A helical binder meets a difficult mixture here: a greasy patch that rewards burying nonpolar side chains, ringed by acidic and basic groups that penalize the wrong charge. The target is a HEAT repeat domain-containing protein from Entomospira, and the binder is a 65-residue minibinder. Every structure and every outcome below comes from computation; none has been measured.

Target: MNKRLSLLAVMFTLSFMGVHAQNEQTKSSSKADALTRQARNNDRTQKLDLLHAFENGSIGVDQESLRALEILAGTGTVWRDHSTRSIDFADIRAGALAVLGGSGLDEARDIVLRVIDLETHPAVLAAGFNAIAMLGAGESTLALRVLNDAMLKNMARNRSNSVADEYLKAIEVLVDTSNPDLQTVEILTEISRGMGYSHNIRTRANDFLKSFW

Starting design: NSDEEDEDKRFLARLLIRMKQRMKENGDDDEAENERIIRFFREVYAELGGKDEEIMDEFLRGMAQ

On the target, one helix offers Leu182, Val185, Glu186, Thr189 and Arg193. Beside it lie the loop from Ser178 to Asp181, then Leu209 and Lys210, and finally Phe212 and Trp213 at the chain's end. The binder lays two helices against this surface. From helix 1, Phe11, Leu15 and Met19 supply nonpolar contacts, while Asp8 pairs with the target's Lys210. From helix 2, Arg36 pairs with Glu186, Phe40 covers Glu186 and Thr189, and Glu47 pairs with Arg193. Each mutant below is compared with the running best, which at first is this starting design.

The first mutant has glutamic acid in place of Arg22. This helix 1 arginine hydrogen-bonds to the backbone of the target's Ser178 and lies against Trp213. The mutation is predicted to diminish binding greatly, so the starting design stays the running best. The model gives no trustworthy placement for the mutant, hence no new contacts to read. A likely reason is the reversal of charge, since the loop nearby already carries an acidic residue, Asp181.

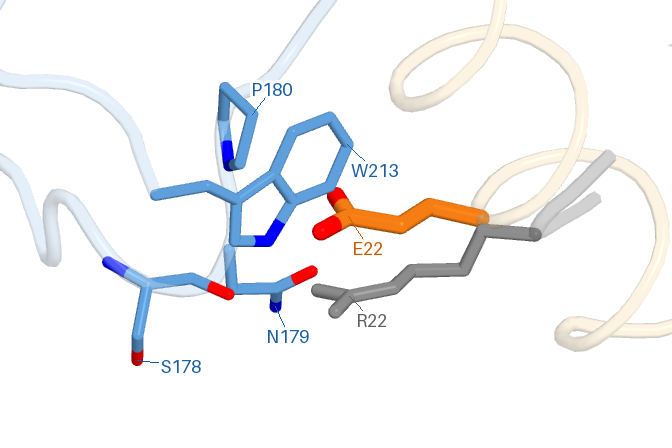
Glutamic acid in place of Arg22, laid onto the earlier design's pose, with the old side chain gray, the new one orange, and the target's Ser178, Asn179, Pro180 and Trp213 blue. The close-ups each come from a single predicted structure, whose polar contacts are dashed; some don't hold up in repeat predictions, and the text doesn't count them.

Next comes histidine in place of Phe11, which rests on the target's Leu209 and Lys210. The modelled interface improves by a large margin, and the mutant becomes the running best. His11 still covers Lys210 and now hydrogen-bonds to the backbone of Leu209, Lys210 and Phe212. Histidine probably helps by being both aromatic and polar, which phenylalanine is not.

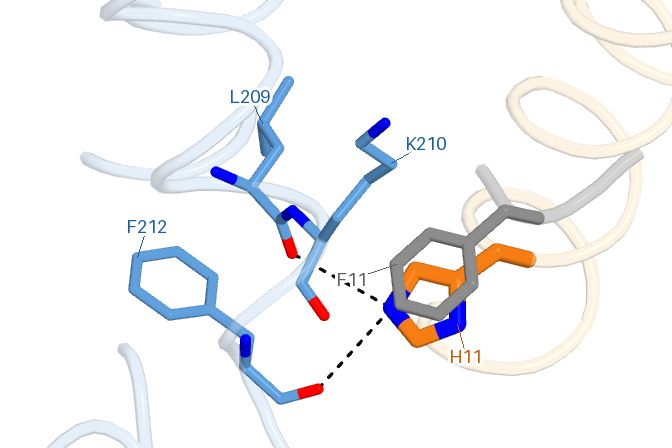
Histidine in place of Phe11, with the target's Leu209, Lys210 and Phe212.

Two mutations now arrive together: leucine in place of Lys9 and alanine in place of Leu48. Neither old residue, one in helix 1 and the other in helix 2, has a steady contact with the target. The pair scores above the running best and replaces it. Leu9 still touches nothing on the target, and Ala48 only grazes Arg193. Elsewhere Glu5 gains a salt bridge with Arg193, perhaps because the smaller alanine leaves room, though the pair cannot be split here.

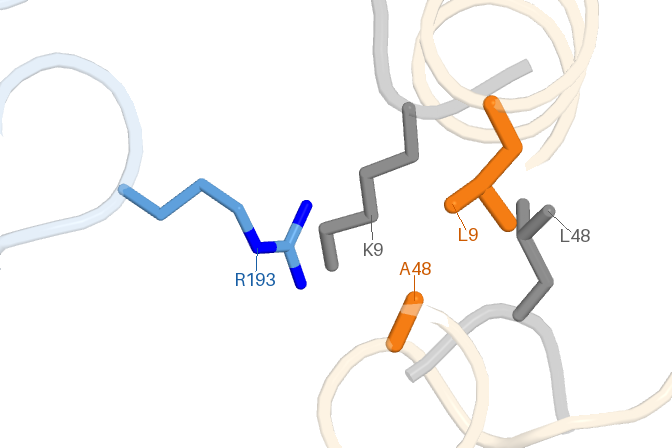
Alanine in place of Leu48 and leucine in place of Lys9, with the old binder laid onto the new pose and the target's Arg193 shown.

The next mutant has proline in place of Arg18, which lies against Trp213, and asparagine in place of Phe40, which covers Glu186 and Thr189. Predicted binding is sharply reduced, and the running best stands. Pro18 has no steady contact and Asn40 only brushes Glu186. Proline disrupts helices and asparagine is a poor stand-in for an aromatic ring, so either mutation could be at fault.

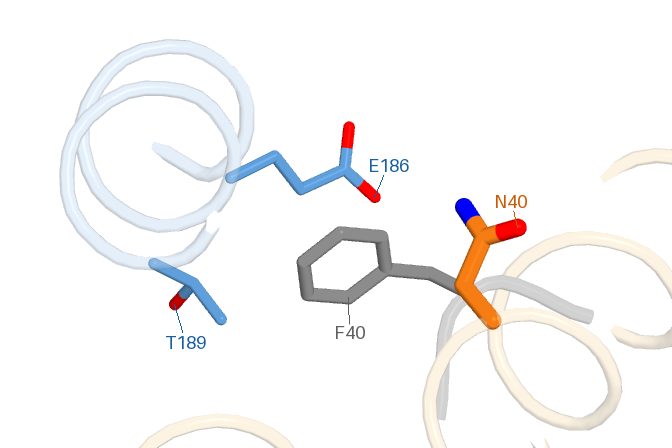
Asparagine in place of Phe40, with the target's Glu186 and Thr189.

Helix 2 changes again with alanine in place of Arg36 and leucine in place of Ile37. Arg36 lies on Leu182 and forms a salt bridge with Glu186; Ile37 also covers Leu182. The double mutant scores below the running best, which is kept. Leu37 holds its contact, but Ala36 has only a faint one with Leu182 and no charge to offer Glu186. That lost pairing is the likelier cause, though the two mutations were not tested apart.

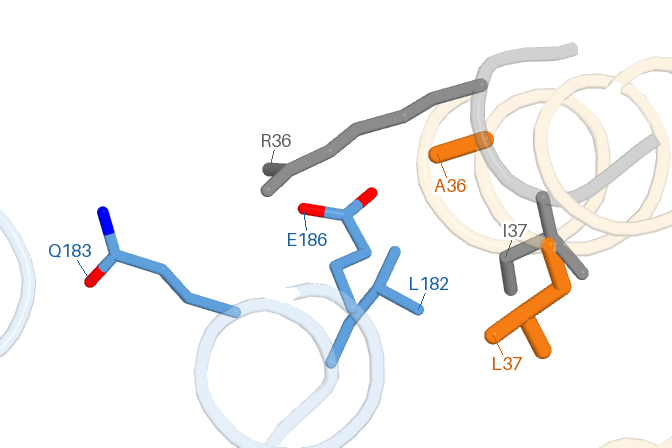
Alanine in place of Arg36 and leucine in place of Ile37, with the target's Leu182, Gln183 and Glu186.

A single mutation follows at a position already seen: tyrosine in place of Phe40, the ring over Glu186 and Thr189. The modelled interface deteriorates badly, and the running best is unchanged. Tyr40 keeps Glu186 but loses Thr189. The added hydroxyl, with its extra size and polarity, may not suit this spot.

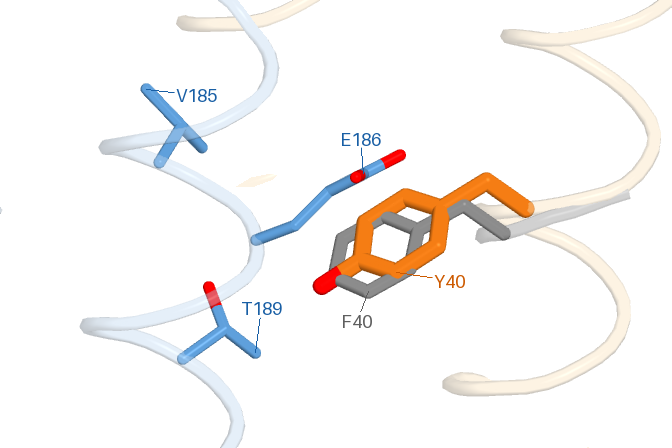
Tyrosine in place of Phe40, with the target's Val185, Glu186 and Thr189.

Then leucine goes in place of Ala48, which only grazes Arg193. This restores the starting residue while leaving Leu9 alone. Predicted binding is reduced, and Ala48 stays. Leu48 lies more fully on Arg193, yet Glu5 loses its salt bridge with that same arginine, while Asp8 gains a hydrogen bond to Asn206. A bulky nonpolar group may be a poor trade for a charge pair.

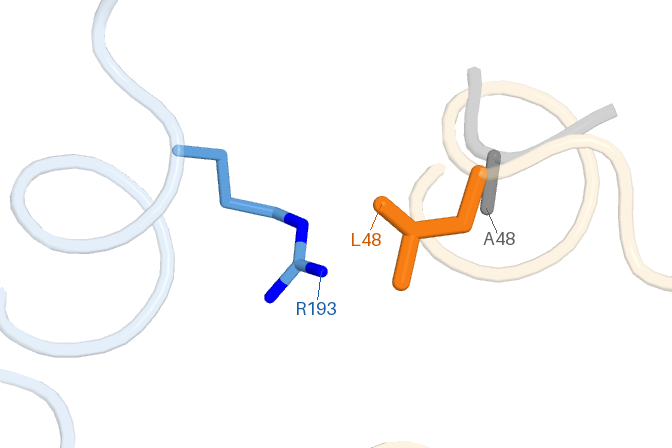
Leucine in place of Ala48, with the target's Arg193.

In helix 1, the next mutant has asparagine in place of Asp8, which forms a salt bridge with Lys210, and glutamine in place of Leu16, which lightly touches Leu182 and Val185. It scores far below the running best and is dropped. Asn8 hydrogen-bonds to Asn206 instead of pairing with Lys210, and Gln16 makes only slight contact with Val185. Putting a polar group at a nonpolar position may be costly, but the pair hides each mutation's share.

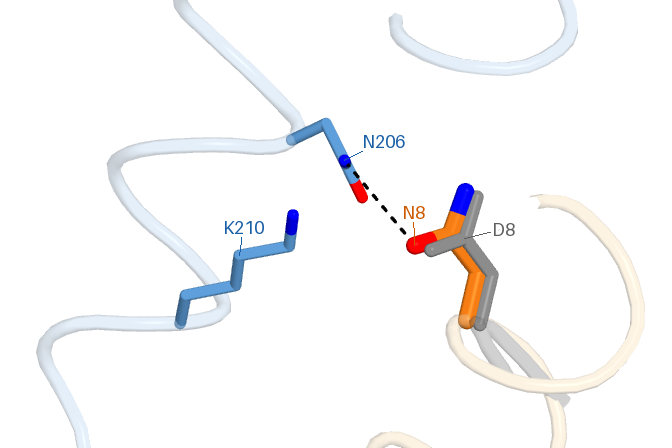
Asparagine in place of Asp8, with the target's Asn206 and Lys210.

Now tryptophan is tried in place of Leu15, which nestles against Val185, Phe212 and Trp213, along with glutamic acid in place of Ala48, beside Arg193. This double mutant is predicted to diminish binding severely, so the running best holds. Trp15 reaches Pro180, Leu182, Val185 and Trp213, and Glu48 forms a salt bridge with Arg193, but Glu5 loses its own. These contacts do not explain so large a drop; tryptophan's bulk is one possible cause.

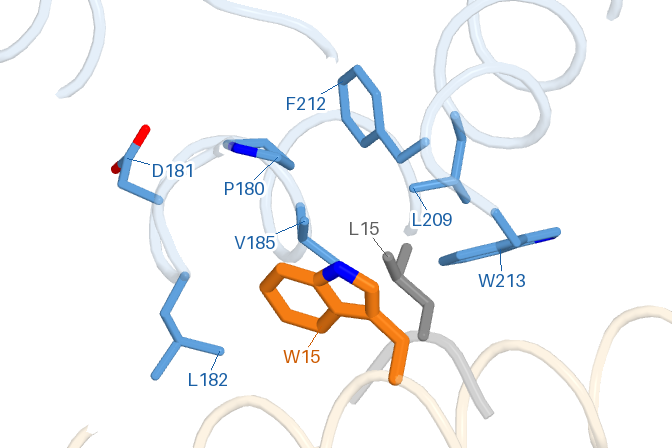
Tryptophan in place of Leu15, with the target's Pro180, Asp181, Leu182, Val185, Leu209, Phe212 and Trp213.

Another helix 1 pair puts tyrosine in place of Asp8, the partner of Lys210, and isoleucine in place of Leu15, on Val185, Phe212 and Trp213. Predicted binding is again much reduced, and neither mutation is kept. Tyr8 hydrogen-bonds to Ser192 and lies on Arg193 and Asn206, while Ile15 gains Leu209 but loses Trp213. Loss of the negative charge facing Lys210 may contribute, as may the altered shape at 15.

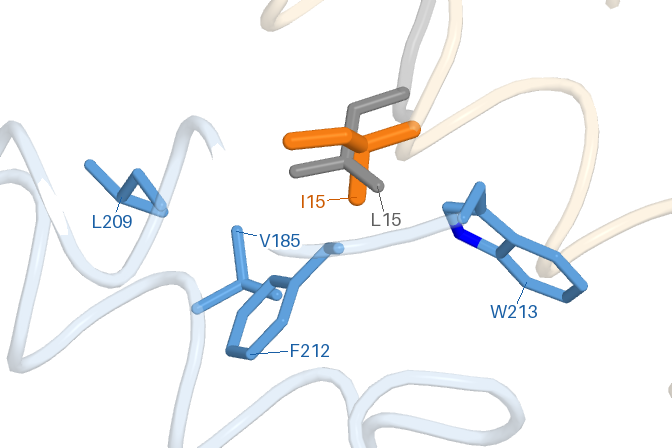
Isoleucine in place of Leu15, with the target's Val185, Leu209, Phe212 and Trp213.

The following mutant has aspartic acid in place of Glu5, which pairs with Arg193, and isoleucine in place of Met19, which covers Asp181, Leu182, Val185 and Trp213. Predicted binding is essentially unchanged, and the running best is retained. Asp5 has no steady contact, being one carbon shorter, while Ile19 keeps all but Asp181. Isoleucine probably serves because it is also nonpolar, though offsetting effects within the pair remain possible.

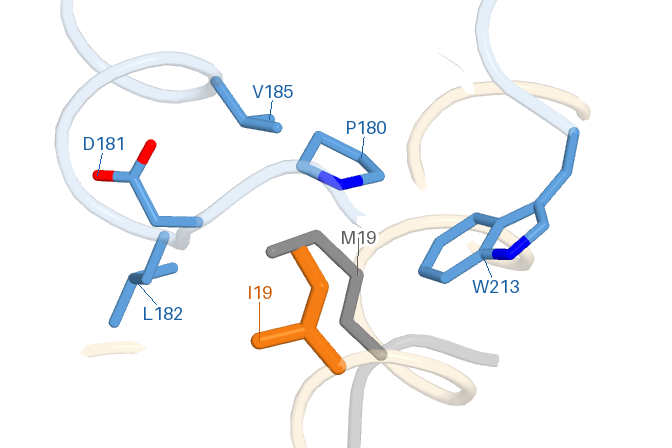
Isoleucine in place of Met19, with the target's Pro180, Asp181, Leu182, Val185 and Trp213.

Two tyrosines come next, in place of Leu12 and Leu16. Both leucines touch the target only lightly, Leu12 at Val185 and Thr189, Leu16 at Leu182 and Val185. The modelled interface deteriorates greatly, and the leucines stay. Yet the contacts multiply: Tyr12 lies on Thr189, Arg193 and Leu209 and hydrogen-bonds to Ser192 and Asn206, while Tyr16 covers Leu182, Val185 and Glu186 and hydrogen-bonds to Thr189. The contact list does not explain the result; two larger, more polar side chains may simply fit poorly.

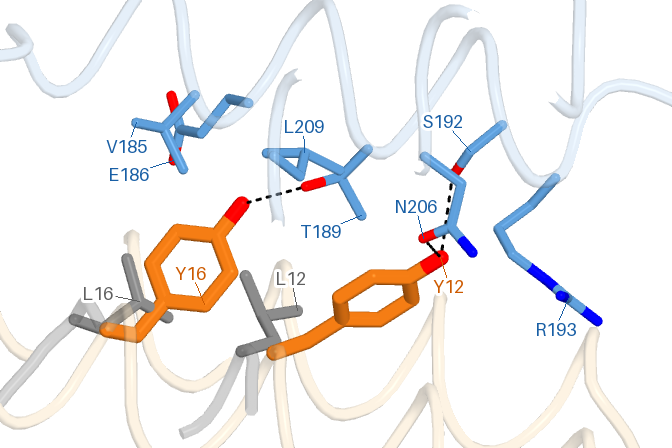
Tyrosine in place of Leu12 and of Leu16, with the target's Val185, Glu186, Thr189, Ser192, Arg193, Asn206 and Leu209.

Back in helix 2, methionine goes in place of Ile37, on Leu182, and glycine in place of Phe40, on Glu186 and Thr189. The pair scores far below the running best, which remains. Met37 keeps Leu182, but Gly40 has no steady contact. Glycine has no side chain to cover the surface, which is a plausible cause, though the mutations came together.

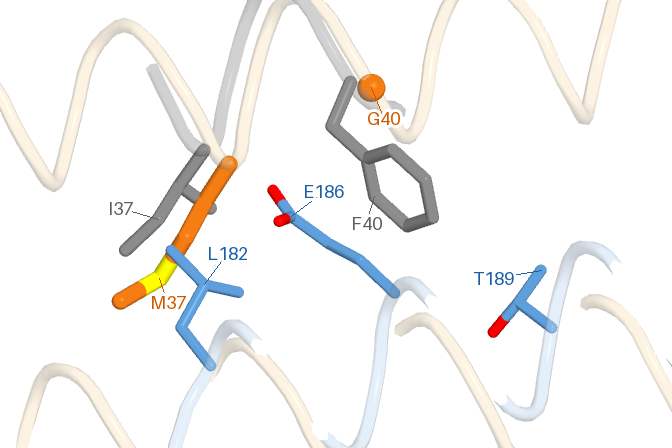
Glycine in place of Phe40 and methionine in place of Ile37, with the target's Leu182, Glu186 and Thr189.

The next mutant has phenylalanine in place of His11, which by now rests only on Lys210, and glutamine in place of Arg22, which hydrogen-bonds to the backbone of Ser178 and lies on Trp213. Predicted binding is improved, and this becomes the running best. Phe11 covers Leu209 and Lys210; Gln22 keeps the Ser178 bond, adds one to Trp213 and lies on Asn179. Glutamine is neutral but still polar enough to hydrogen-bond, which may help, though the credit belongs to the pair.

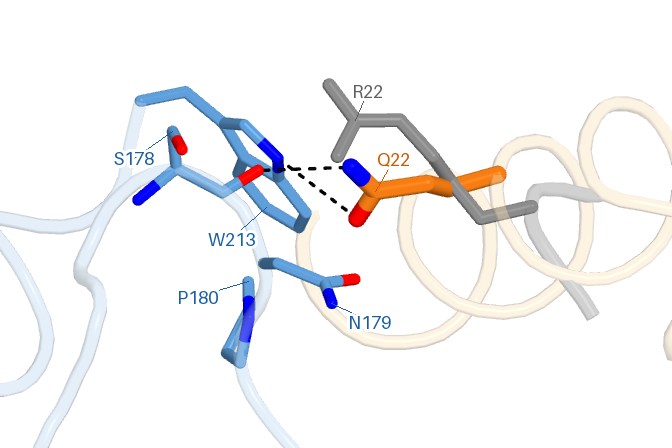
Glutamine in place of Arg22, with the target's Ser178, Asn179, Pro180 and Trp213.

At the far end of helix 1, tyrosine replaces Asn26, which only skims Asn179. The mutant scores below the running best and is set aside. Tyr26 finds no steady contact, and Gln22 loses its hydrogen bond to Trp213. The larger ring may disturb its neighbors without earning a place of its own.

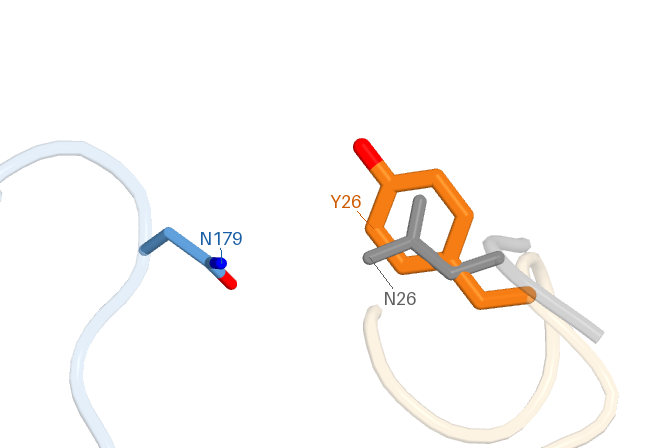
Tyrosine in place of Asn26, with the target's Asn179.

Phenylalanine in place of Glu33, which has a slight contact with Leu182, is then combined with glutamic acid in place of Phe40, over Glu186 and Thr189. Predicted binding is drastically reduced, and the running best stands. No reliable placement emerges, so there are no contacts to compare. An acidic side chain at 40 would face the acidic Glu186, a likely source of repulsion, but Phe33 cannot be cleared.

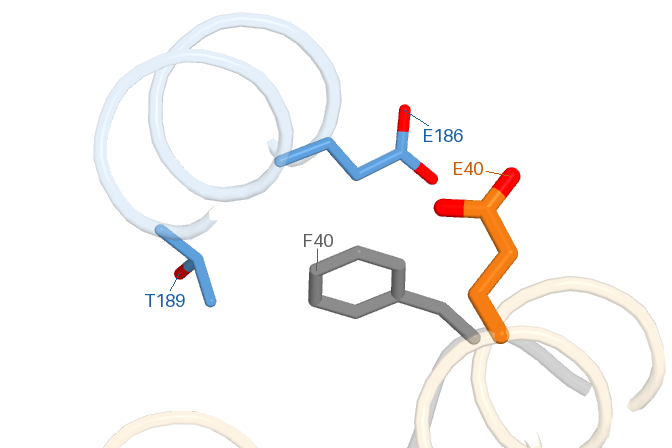
Glutamic acid in place of Phe40, laid onto the earlier design's pose, with the target's Glu186 and Thr189.

Threonine in place of Val44, a helix 2 residue lying on Arg193, is a gentle change of similar size. Predicted binding stays about the same, and Val44 is kept. Thr44 still lies on Arg193, so the spot seems to tolerate a little polarity.

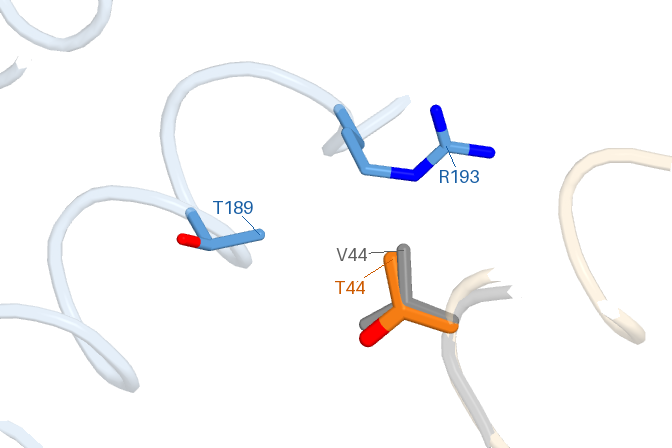
Threonine in place of Val44, with the target's Thr189 and Arg193.

Finally, lysine goes in place of Phe11, on Leu209 and Lys210, with glutamine in place of Leu16, lightly touching Leu182 and Val185. The modelled interface deteriorates drastically, and the running best survives. The mutant has no dependable placement. Lysine at 11 would set positive charge beside Lys210, a probable penalty, though glutamine at 16 may share the blame.

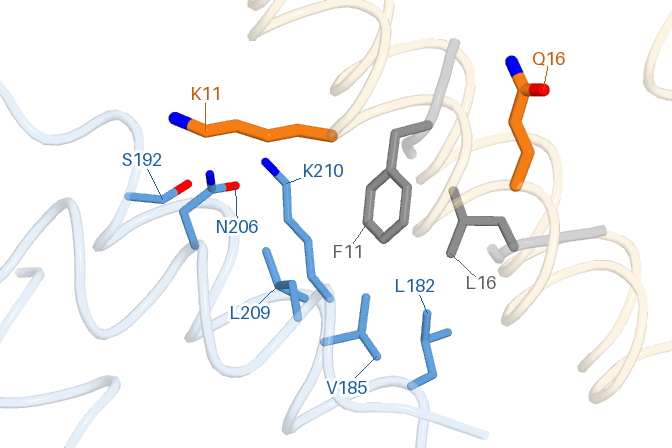
Lysine in place of Phe11 and glutamine in place of Leu16, laid onto the earlier design's pose, with the target's Leu182, Val185, Ser192, Asn206, Leu209 and Lys210.

The overall best is therefore the mutant that brought in Phe11 and Gln22 together. It is predicted to bind far better than the starting design, from which it differs by Leu9, Gln22 and Ala48; position 11 has returned to phenylalanine.

Final design: NSDEEDEDLRFLARLLIRMKQQMKENGDDDEAENERIIRFFREVYAEAGGKDEEIMDEFLRGMAQ

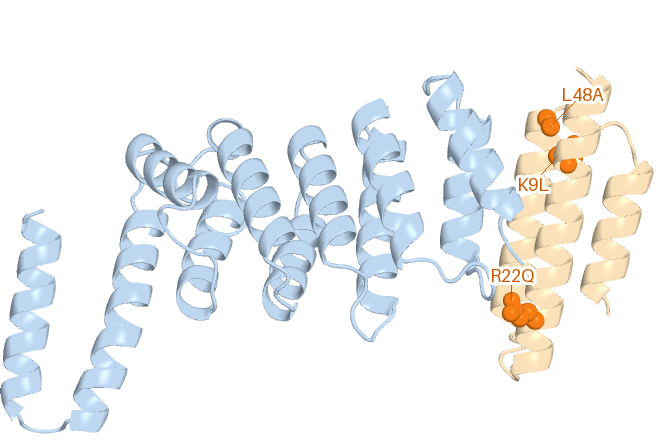
The whole final complex, with the target pale blue, the binder pale orange, and the side chains that differ from the start as orange spheres.

What does this target want from a binder? The predictions favor a nonpolar stripe along helix 1: leucine at 15 and a flexible or branched nonpolar residue at 19, set against Val185 and Trp213. Leucine at 12 and 16 is also favored, although every change there came in a pair. Position 11 suits an aromatic residue over Lys210; histidine beat phenylalanine while Arg22 was present, but phenylalanine returned successfully alongside Gln22, so the better choice may depend on its surroundings. At 22, a side chain that hydrogen-bonds to the Ser178 backbone is favored, and glutamic acid is to be avoided.

On helix 2, phenylalanine at 40 is the clearest requirement: even tyrosine alone is predicted to cost a great deal, and asparagine, glycine and glutamic acid all appeared in failing pairs. Arginine at 36 suits Glu186, a nonpolar residue at 37 suits Leu182, and valine or threonine serves at 44. Near Arg193, a small alanine at 48 is favored over leucine, while the Glu5 salt bridge looks helpful but not essential. The contribution of Leu9 remains unresolved. Above all, avoid acid facing Glu186, and do not count contacts as proof: several mutants gained them and still scored far lower.